Engineer: The target is a protein-disulfide reductase from Oomycota, with this sequence: MDALLHNEPLLNKAGAVVPLAQALSQKKVIGLYFSGHYCPPCRKFTPILAQVYEEIQDDHDDVEIIFVSSDKEVEKFDEYYKEMPWLALPWAKRDLKAELCEKFGVKFIPTLVFLNDKGEIVEREGRSFIEKNAADIDAVLEHLRK

The starting design is an 83-residue minibinder: GSLPERVEAALDRIYEIMDEIEEDPEEYEEEKEELDEMADLLFEAYYDSDELSEAQKERIKAALVRYHELVPEKEAEVERRRQ

Folding the sequences together gives this model.
């Protein structure tokens, strides 16, 4: 994960940037969530993902999600991030965002890719997987932790 | 209409709207709601249907790529005008 994310600190909900090793400490499942405020399917999916994430966080501490924004203005990033309970790549890291999109073949959004702690893909189609399995957190965790 | 027929109509319409906006950027705010409706339909069809041919899926993908290149730029232009 460190090499993939260039050891960049991540933004948390308290408005702080957290060193990457600290932010992802003990995380076995990491989701990269490519999304944008302008995008109607993104705005429909984000609350579904938020509900699943919060249910996971109630009893588990090994899952994290990182928002990677496609918005073109920091104000739109800030507005949209208010709707999310997870971490974010700081909006200014536009080169790293572009590199991640290329690496994972992200052509349009929303896109959710789940990785293990080695940065290997566990689920390439995370959005559809979450939508289909949102009611069964145990099945979600069993699949993502493999 | 059937899903493949609704997809063909949405593809025709979304390209027409995107062409109009590129020719006359002032049309964006007026056309945005319909543009977004077409994109939403195409996105759902791309992921949620077994009824589409691979050729239709590739055309949806191309349309959505163009949408995601165009719209955030236009939203940024609108935001700058509000300031």

How does it sit on the target?

Analyst: Every structure and binding effect here is computed, not measured. The binder uses helices 2 and 3. Its F43, Y46, Y47, K61 and L64 gather around the target's F108, while its Y67, V71 and P72 lie against the target's Y38. Binder H68 reaches both of these aromatic loop residues. Salt bridges join binder D40 and E44 to target K44, and binder R80 to target E73. This design is the first parent, and any mutant that beats the parent replaces it.

Engineer: Does the mutant with K61R and E79D show enhanced predicted affinity over the parent?

Analyst: No, diminished. In helix 3, binder K61 touches target K107 and F108, whereas arginine keeps only F108. Binder E79 only grazes the target, and aspartate gains a salt bridge to target K76. The lost packing may outweigh that bridge, but this mutant cannot separate the edits. The parent stays.

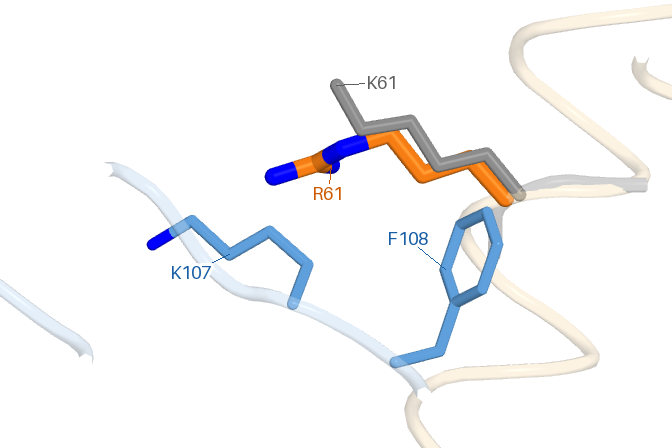
Binder edit K61R beside target K107 and F108, with the old side chain gray, the new one orange and target residues blue. Throughout, dashed lines are the polar contacts of just the one model drawn; a bond that most other predictions lack is treated as absent in the text.

Engineer: True or false: D40Q, H68T and E75I together would cost the binder some predicted binding.

Analyst: False; it is predicted to gain binding, and this mutant becomes the parent. In helix 2, binder position 40 trades its salt bridge with target K44 for packing against target P41. In helix 3, T68 gives up histidine's contact with target C39 and hydrogen bond to the target's I109 backbone, but still touches target F108 and I109 and makes a backbone hydrogen bond to target Y38. Binder position 75 remains marginal.

Elsewhere, binder D36 gains a salt bridge to target R43, binder K32 comes near that same arginine, and binder Y67 hydrogen-bonds to the target's Y38 backbone. Binder R80 loses its bridge. The interface seems to resettle, and no single edit can take the credit.

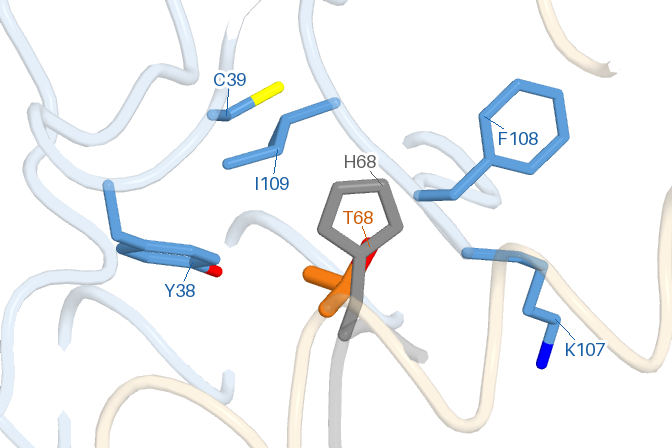
Binder edit H68T among target Y38, C39, K107, F108 and I109.

Engineer: If we make Y46F and L64A, do we lose affinity?

Analyst: Yes, predicted affinity falls sharply. Binder Y46 in helix 2 and L64 in helix 3 both press against target F108, and the mutant has no reliable bound arrangement. Alanine removes much of leucine's nonpolar surface, which plausibly leaves a gap beside that ring, though losing the tyrosine hydroxyl could matter too.

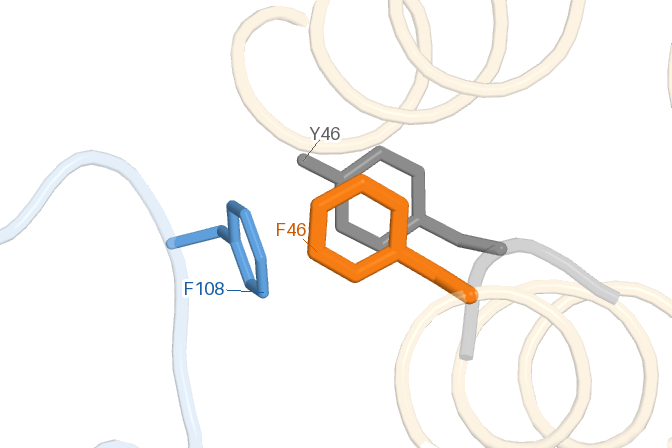
Binder edit Y46F next to target F108.

Engineer: True or false: relative to the parent, K32E would favor binding.

Analyst: False; predicted binding is essentially unaffected. Binder K32, in helix 2, puts a positive charge near target R43. Glutamate removes that pairing of like charges but finds no lasting contact of its own, which suggests the repulsion costs little. The parent keeps lysine.

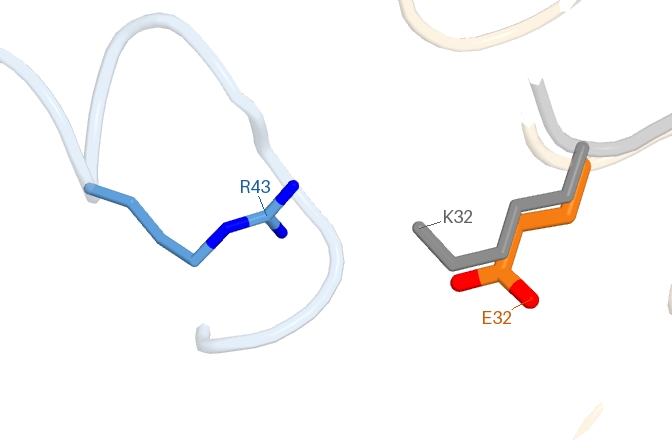
Binder edit K32E with target R43.

Engineer: Is K32V an upgrade over the parent for binding?

Analyst: No, it's a large predicted downgrade, with the binder's placement left uncertain. Glutamate removes the same positive charge harmlessly, so the contacts don't explain this. One possibility is that valine, which branches close to the backbone, suits helix 2 less well than lysine or glutamate.

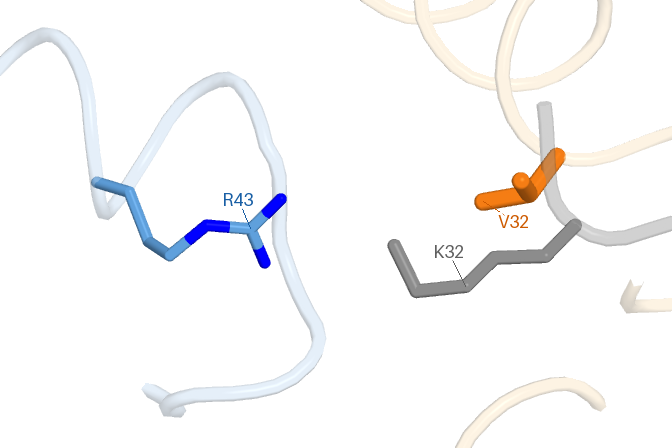
Binder edit K32V with target R43.

Engineer: Do V65W and P72Y improve binding to the target?

Analyst: No, they make predicted binding far worse. In the parent's helix 3, V65 rests on target K107, and P72 fits against target Y38 and K72. The mutant settles into no convincing position. Two compact side chains become large aromatics, so crowding at either site is a reasonable guess.

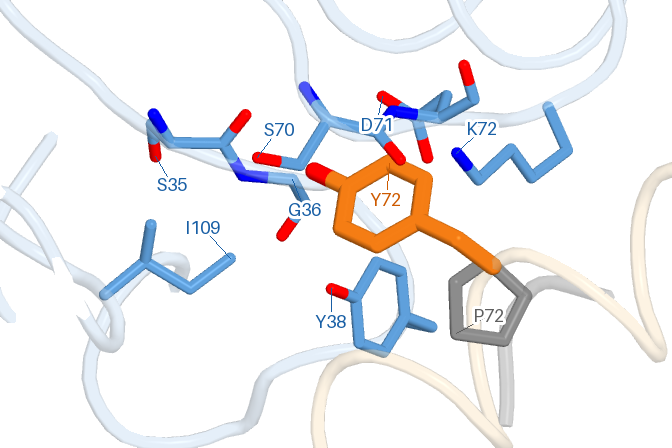
Binder edit P72Y, overlaid on the parent's pose, near target Y38, S70, K72 and I109.

Engineer: Does the A39D mutant show enhanced affinity over the parent?

Analyst: No, its computed affinity is greatly diminished. Binder A39, in helix 2, only brushes target P41, yet with aspartate there is no dependable complex. A carboxylate beside that nonpolar ring probably sheds water without finding a partner. A position with little contact may still have little room for change.

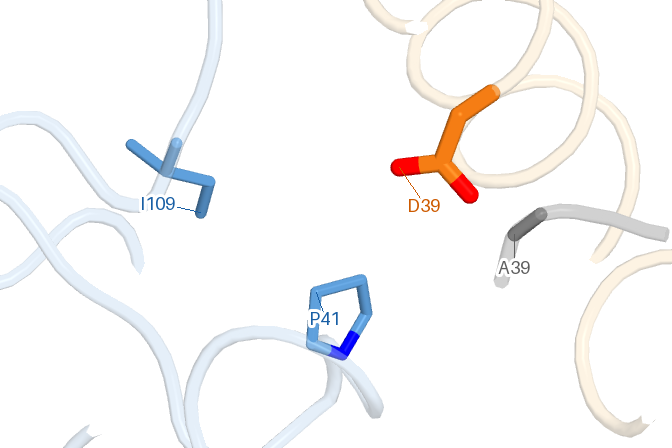
Binder edit A39D near target P41 and I109.

Engineer: True or false: Y67F with T68N would cost the binder some of its binding.

Analyst: False; predicted binding is retained at about the same level. Without its hydroxyl, binder position 67 loses the hydrogen bond to the target's Y38 backbone, but the ring stays against Y38 and adds target P40. Binder N68 adds a hydrogen bond to target Y38 and loses contact with target I109. These trades may cancel, and the parent is unchanged.

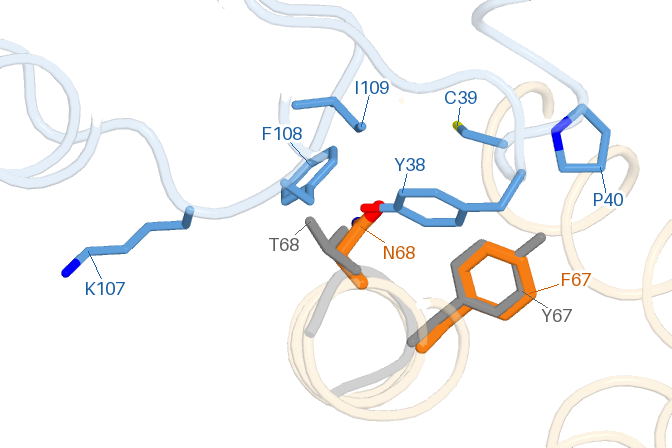
Binder edits T68N and Y67F with target Y38, C39, P40, K107, F108 and I109.

Engineer: If we make F43Y, do we lose affinity?

Analyst: No, modelled affinity is kept, without a clear gain. Binder F43, in helix 2, nestles among target P41, F108, P110 and R127. Tyrosine preserves all that and adds hydrogen bonds to target R127 and the backbone of target P110. Those bonds may only repay the cost of taking the hydroxyl out of water. Phenylalanine stays.

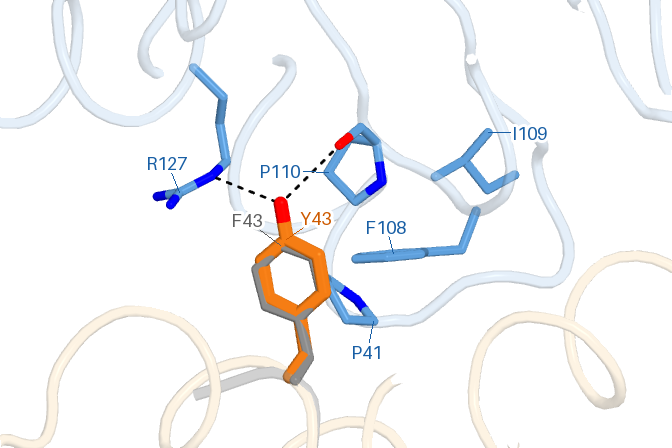
Binder edit F43Y among target P41, F108, I109, P110 and R127.

Engineer: True or false: relative to the parent, E44H, Y47W and L64Q would favor binding.

Analyst: False; they are predicted to disfavor it strongly. In the parent, E44 pairs with target K44, Y47 lies against target F108 and R127, and L64 also meets target F108. The mutant cannot be placed with confidence. A bulkier ring and a polar glutamine could both disturb the packing around F108, but the blame can't be divided among the edits.

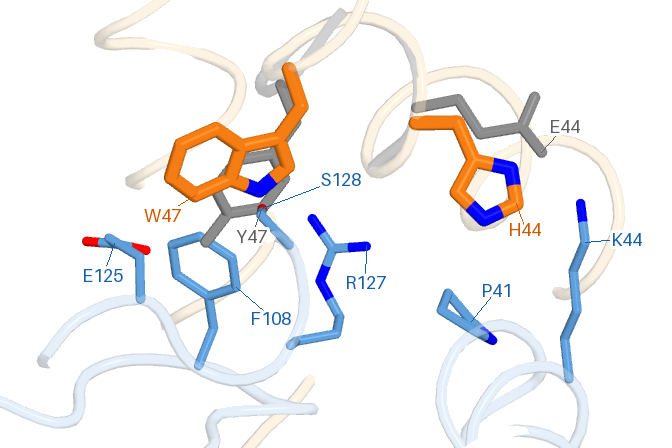
Binder edits Y47W and E44H, overlaid on the parent's pose, near target P41, K44, F108 and R127.

Engineer: Is Y46R with P72A an upgrade over the parent?

Analyst: No, it's a steep downgrade in predicted binding, and no clear docking emerges. Arginine puts a flexible, charged chain where binder Y46 offers a ring to target F108. Alanine trims the surface that binder P72 presents to target Y38 and K72. Either could loosen the fit around a target aromatic.

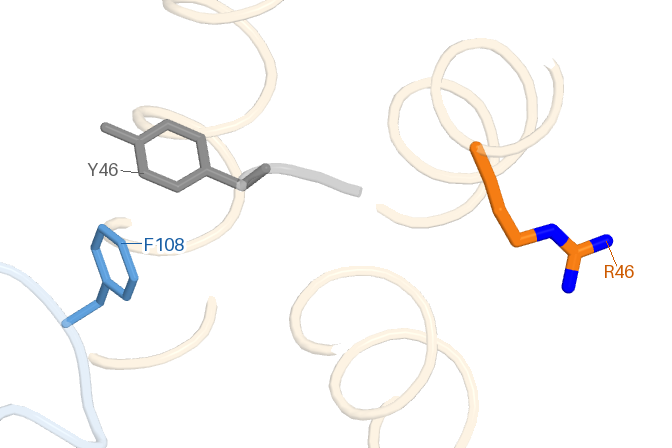
Binder edit Y46R, overlaid on the parent's pose, beside target F108.

Engineer: Does Q40W improve binding to the target?

Analyst: No, it makes computed binding much worse. Binder Q40 sits against target P41, and with tryptophan the binding geometry is unresolved. Aspartate and glutamine are both accommodated here, so the large, rigid indole is probably too much for the space.

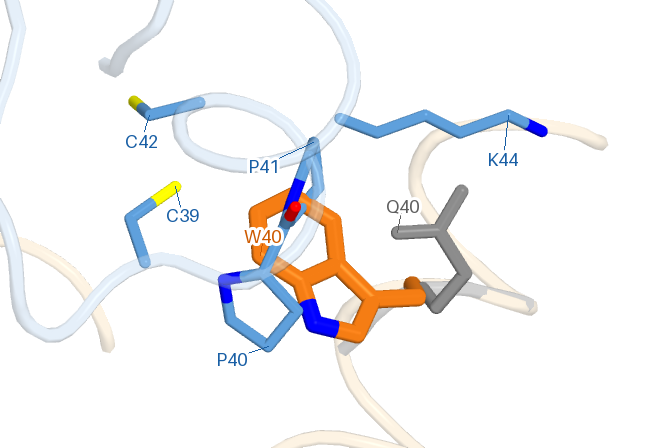
Binder edit Q40W, overlaid on the parent's pose, with target C39, P40, P41, C42 and K44.

Engineer: Does the E44D mutant show enhanced predicted affinity over the parent?

Analyst: Yes, enhanced, and it becomes the parent. Binder E44, in helix 2, forms a salt bridge with target K44, while the shorter aspartate keeps the charge but holds no consistent contact. The contacts don't account for the gain, though they suggest this bridge is dispensable.

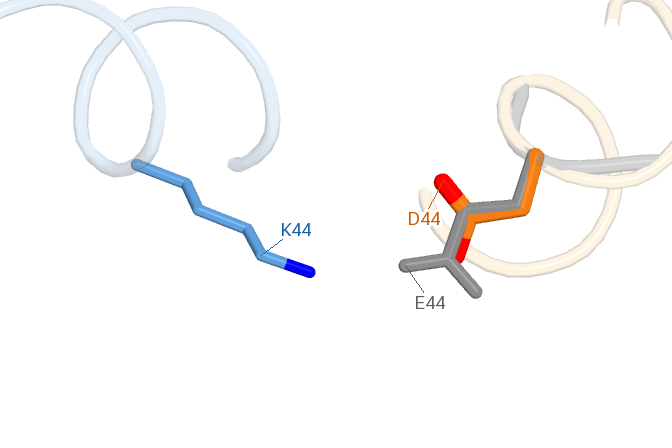
Binder edit E44D with target K44.

Engineer: True or false: V71F, E73Q and E79Q would cost the binder some of its binding.

Analyst: True, a great deal of predicted binding is lost. Along the parent's helix 3, V71 touches target Y38, binder E73 touches target K72, and binder E79 lies against the target's own E73. The mutant has no trustworthy bound structure. Phenylalanine may crowd target Y38, or neutralizing binder E73 may weaken attraction to target K72. Any relief of repulsion at position 79 fails to compensate.

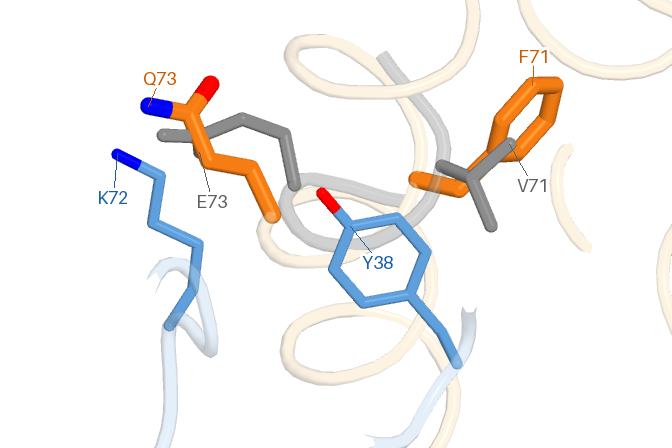
Binder edits V71F and E73Q, overlaid on the parent's pose, beside target Y38 and K72.

Engineer: If we make E79D alone, do we lose affinity?

Analyst: No, we're predicted to gain it, and the edit joins the parent. Either acid at binder position 79 touches the negatively charged target E73, so the contacts offer no clear reason. The earlier loss when E79D accompanies K61R now casts suspicion on the arginine, although that mutant has a different parent.

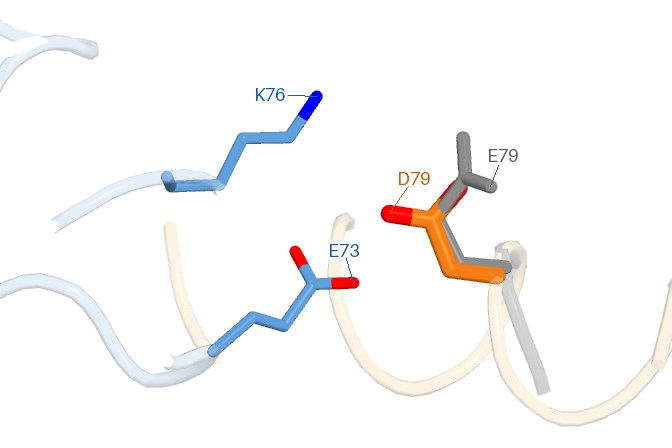
Binder edit E79D near target E73 and K76.

Engineer: True or false: relative to the parent, P25A with Y67F would favor binding.

Analyst: True, by prediction, and both edits are carried forward. Binder position 25, in helix 2, has no stable target contact as either residue. Binder F67 gives up the hydrogen bond to the target's Y38 backbone, keeps packing against target Y38 and C39, and adds target P40. A plain ring may suit that nonpolar patch, and alanine may steady the helix. Y67F is neutral alongside T68N and never appears alone, so the credit remains open.

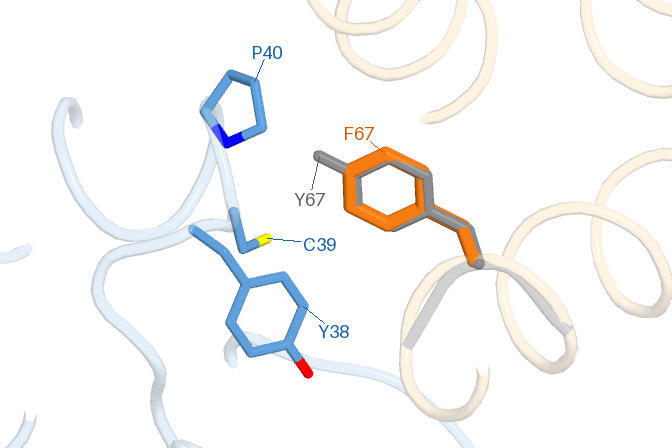
Binder edit Y67F with target Y38, C39 and P40.

Engineer: Is E29Y with V65I an upgrade over the parent for binding?

Analyst: No, it's predicted to be a sideways move, and neither is kept. Binder E29, in helix 2, has no regular target partner, and tyrosine merely skims target K76. Binder I65 meets target K107 and F108 just as valine does, so the extra carbon seems to add little.

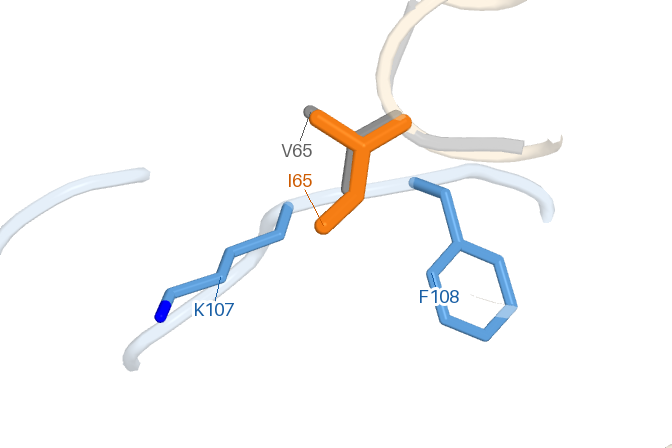
Binder edit V65I beside target K107 and F108.

Engineer: Does V78A improve binding to the target?

Analyst: No, it's roughly neutral in the predictions. Neither valine nor alanine at this helix 3 position maintains contact with the target, which fits the lack of effect. The parent keeps valine.

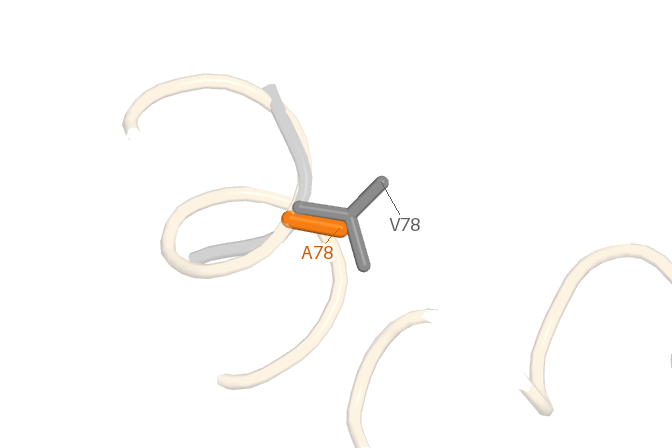
Binder edit V78A, with no target residue close enough to draw.

Engineer: Which design is best overall?

Analyst: The one carrying P25A, D40Q, E44D, Y67F, H68T, E75I and E79D. It is predicted to bind far better than the start, and its modelled interface is confident. Its sequence is: GSLPERVEAALDRIYEIMDEIEEDAEEYEEEKEELDEMAQLLFDAYYDSDELSEAQKERIKAALVRFTELVPEKIAEVDRRRQ

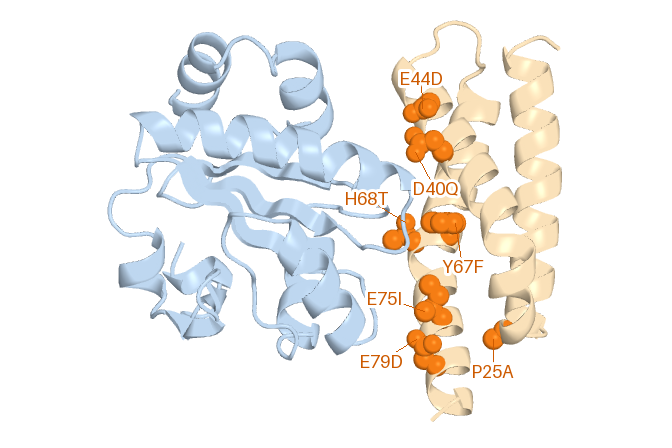
The whole final complex, with the target pale blue, the binder pale orange and side chains that differ from the start as orange spheres.

Engineer: What does this target want from a binder?

Analyst: The predictions favor close, mostly nonpolar packing around the target's F108 and Y38. For F108, that means aromatic rings at binder positions 43, 46 and 47, leucine at 64, valine or isoleucine at 65, and lysine at 61. Position 43 accepts phenylalanine or tyrosine. For target Y38, they favor an aromatic ring at binder 67 and compact V71 and P72, with T68 spanning both patches. Facing target P41, they favor small A39 and moderately sized Q40.

Around that core, the best design pairs binder D36 with target R43 and binder E73 with target K72, and aspartate is preferred to glutamate at binder 44 and 79. Adding a hydrogen bond or removing a like charge does not guarantee a predicted gain.

The predictions argue against valine at binder 32, aspartate at 39 and tryptophan at 40. They also disfavor combinations that substantially enlarge, shrink or add polarity to the side chains enclosing target F108 and Y38, though the individual culprits there remain uncertain.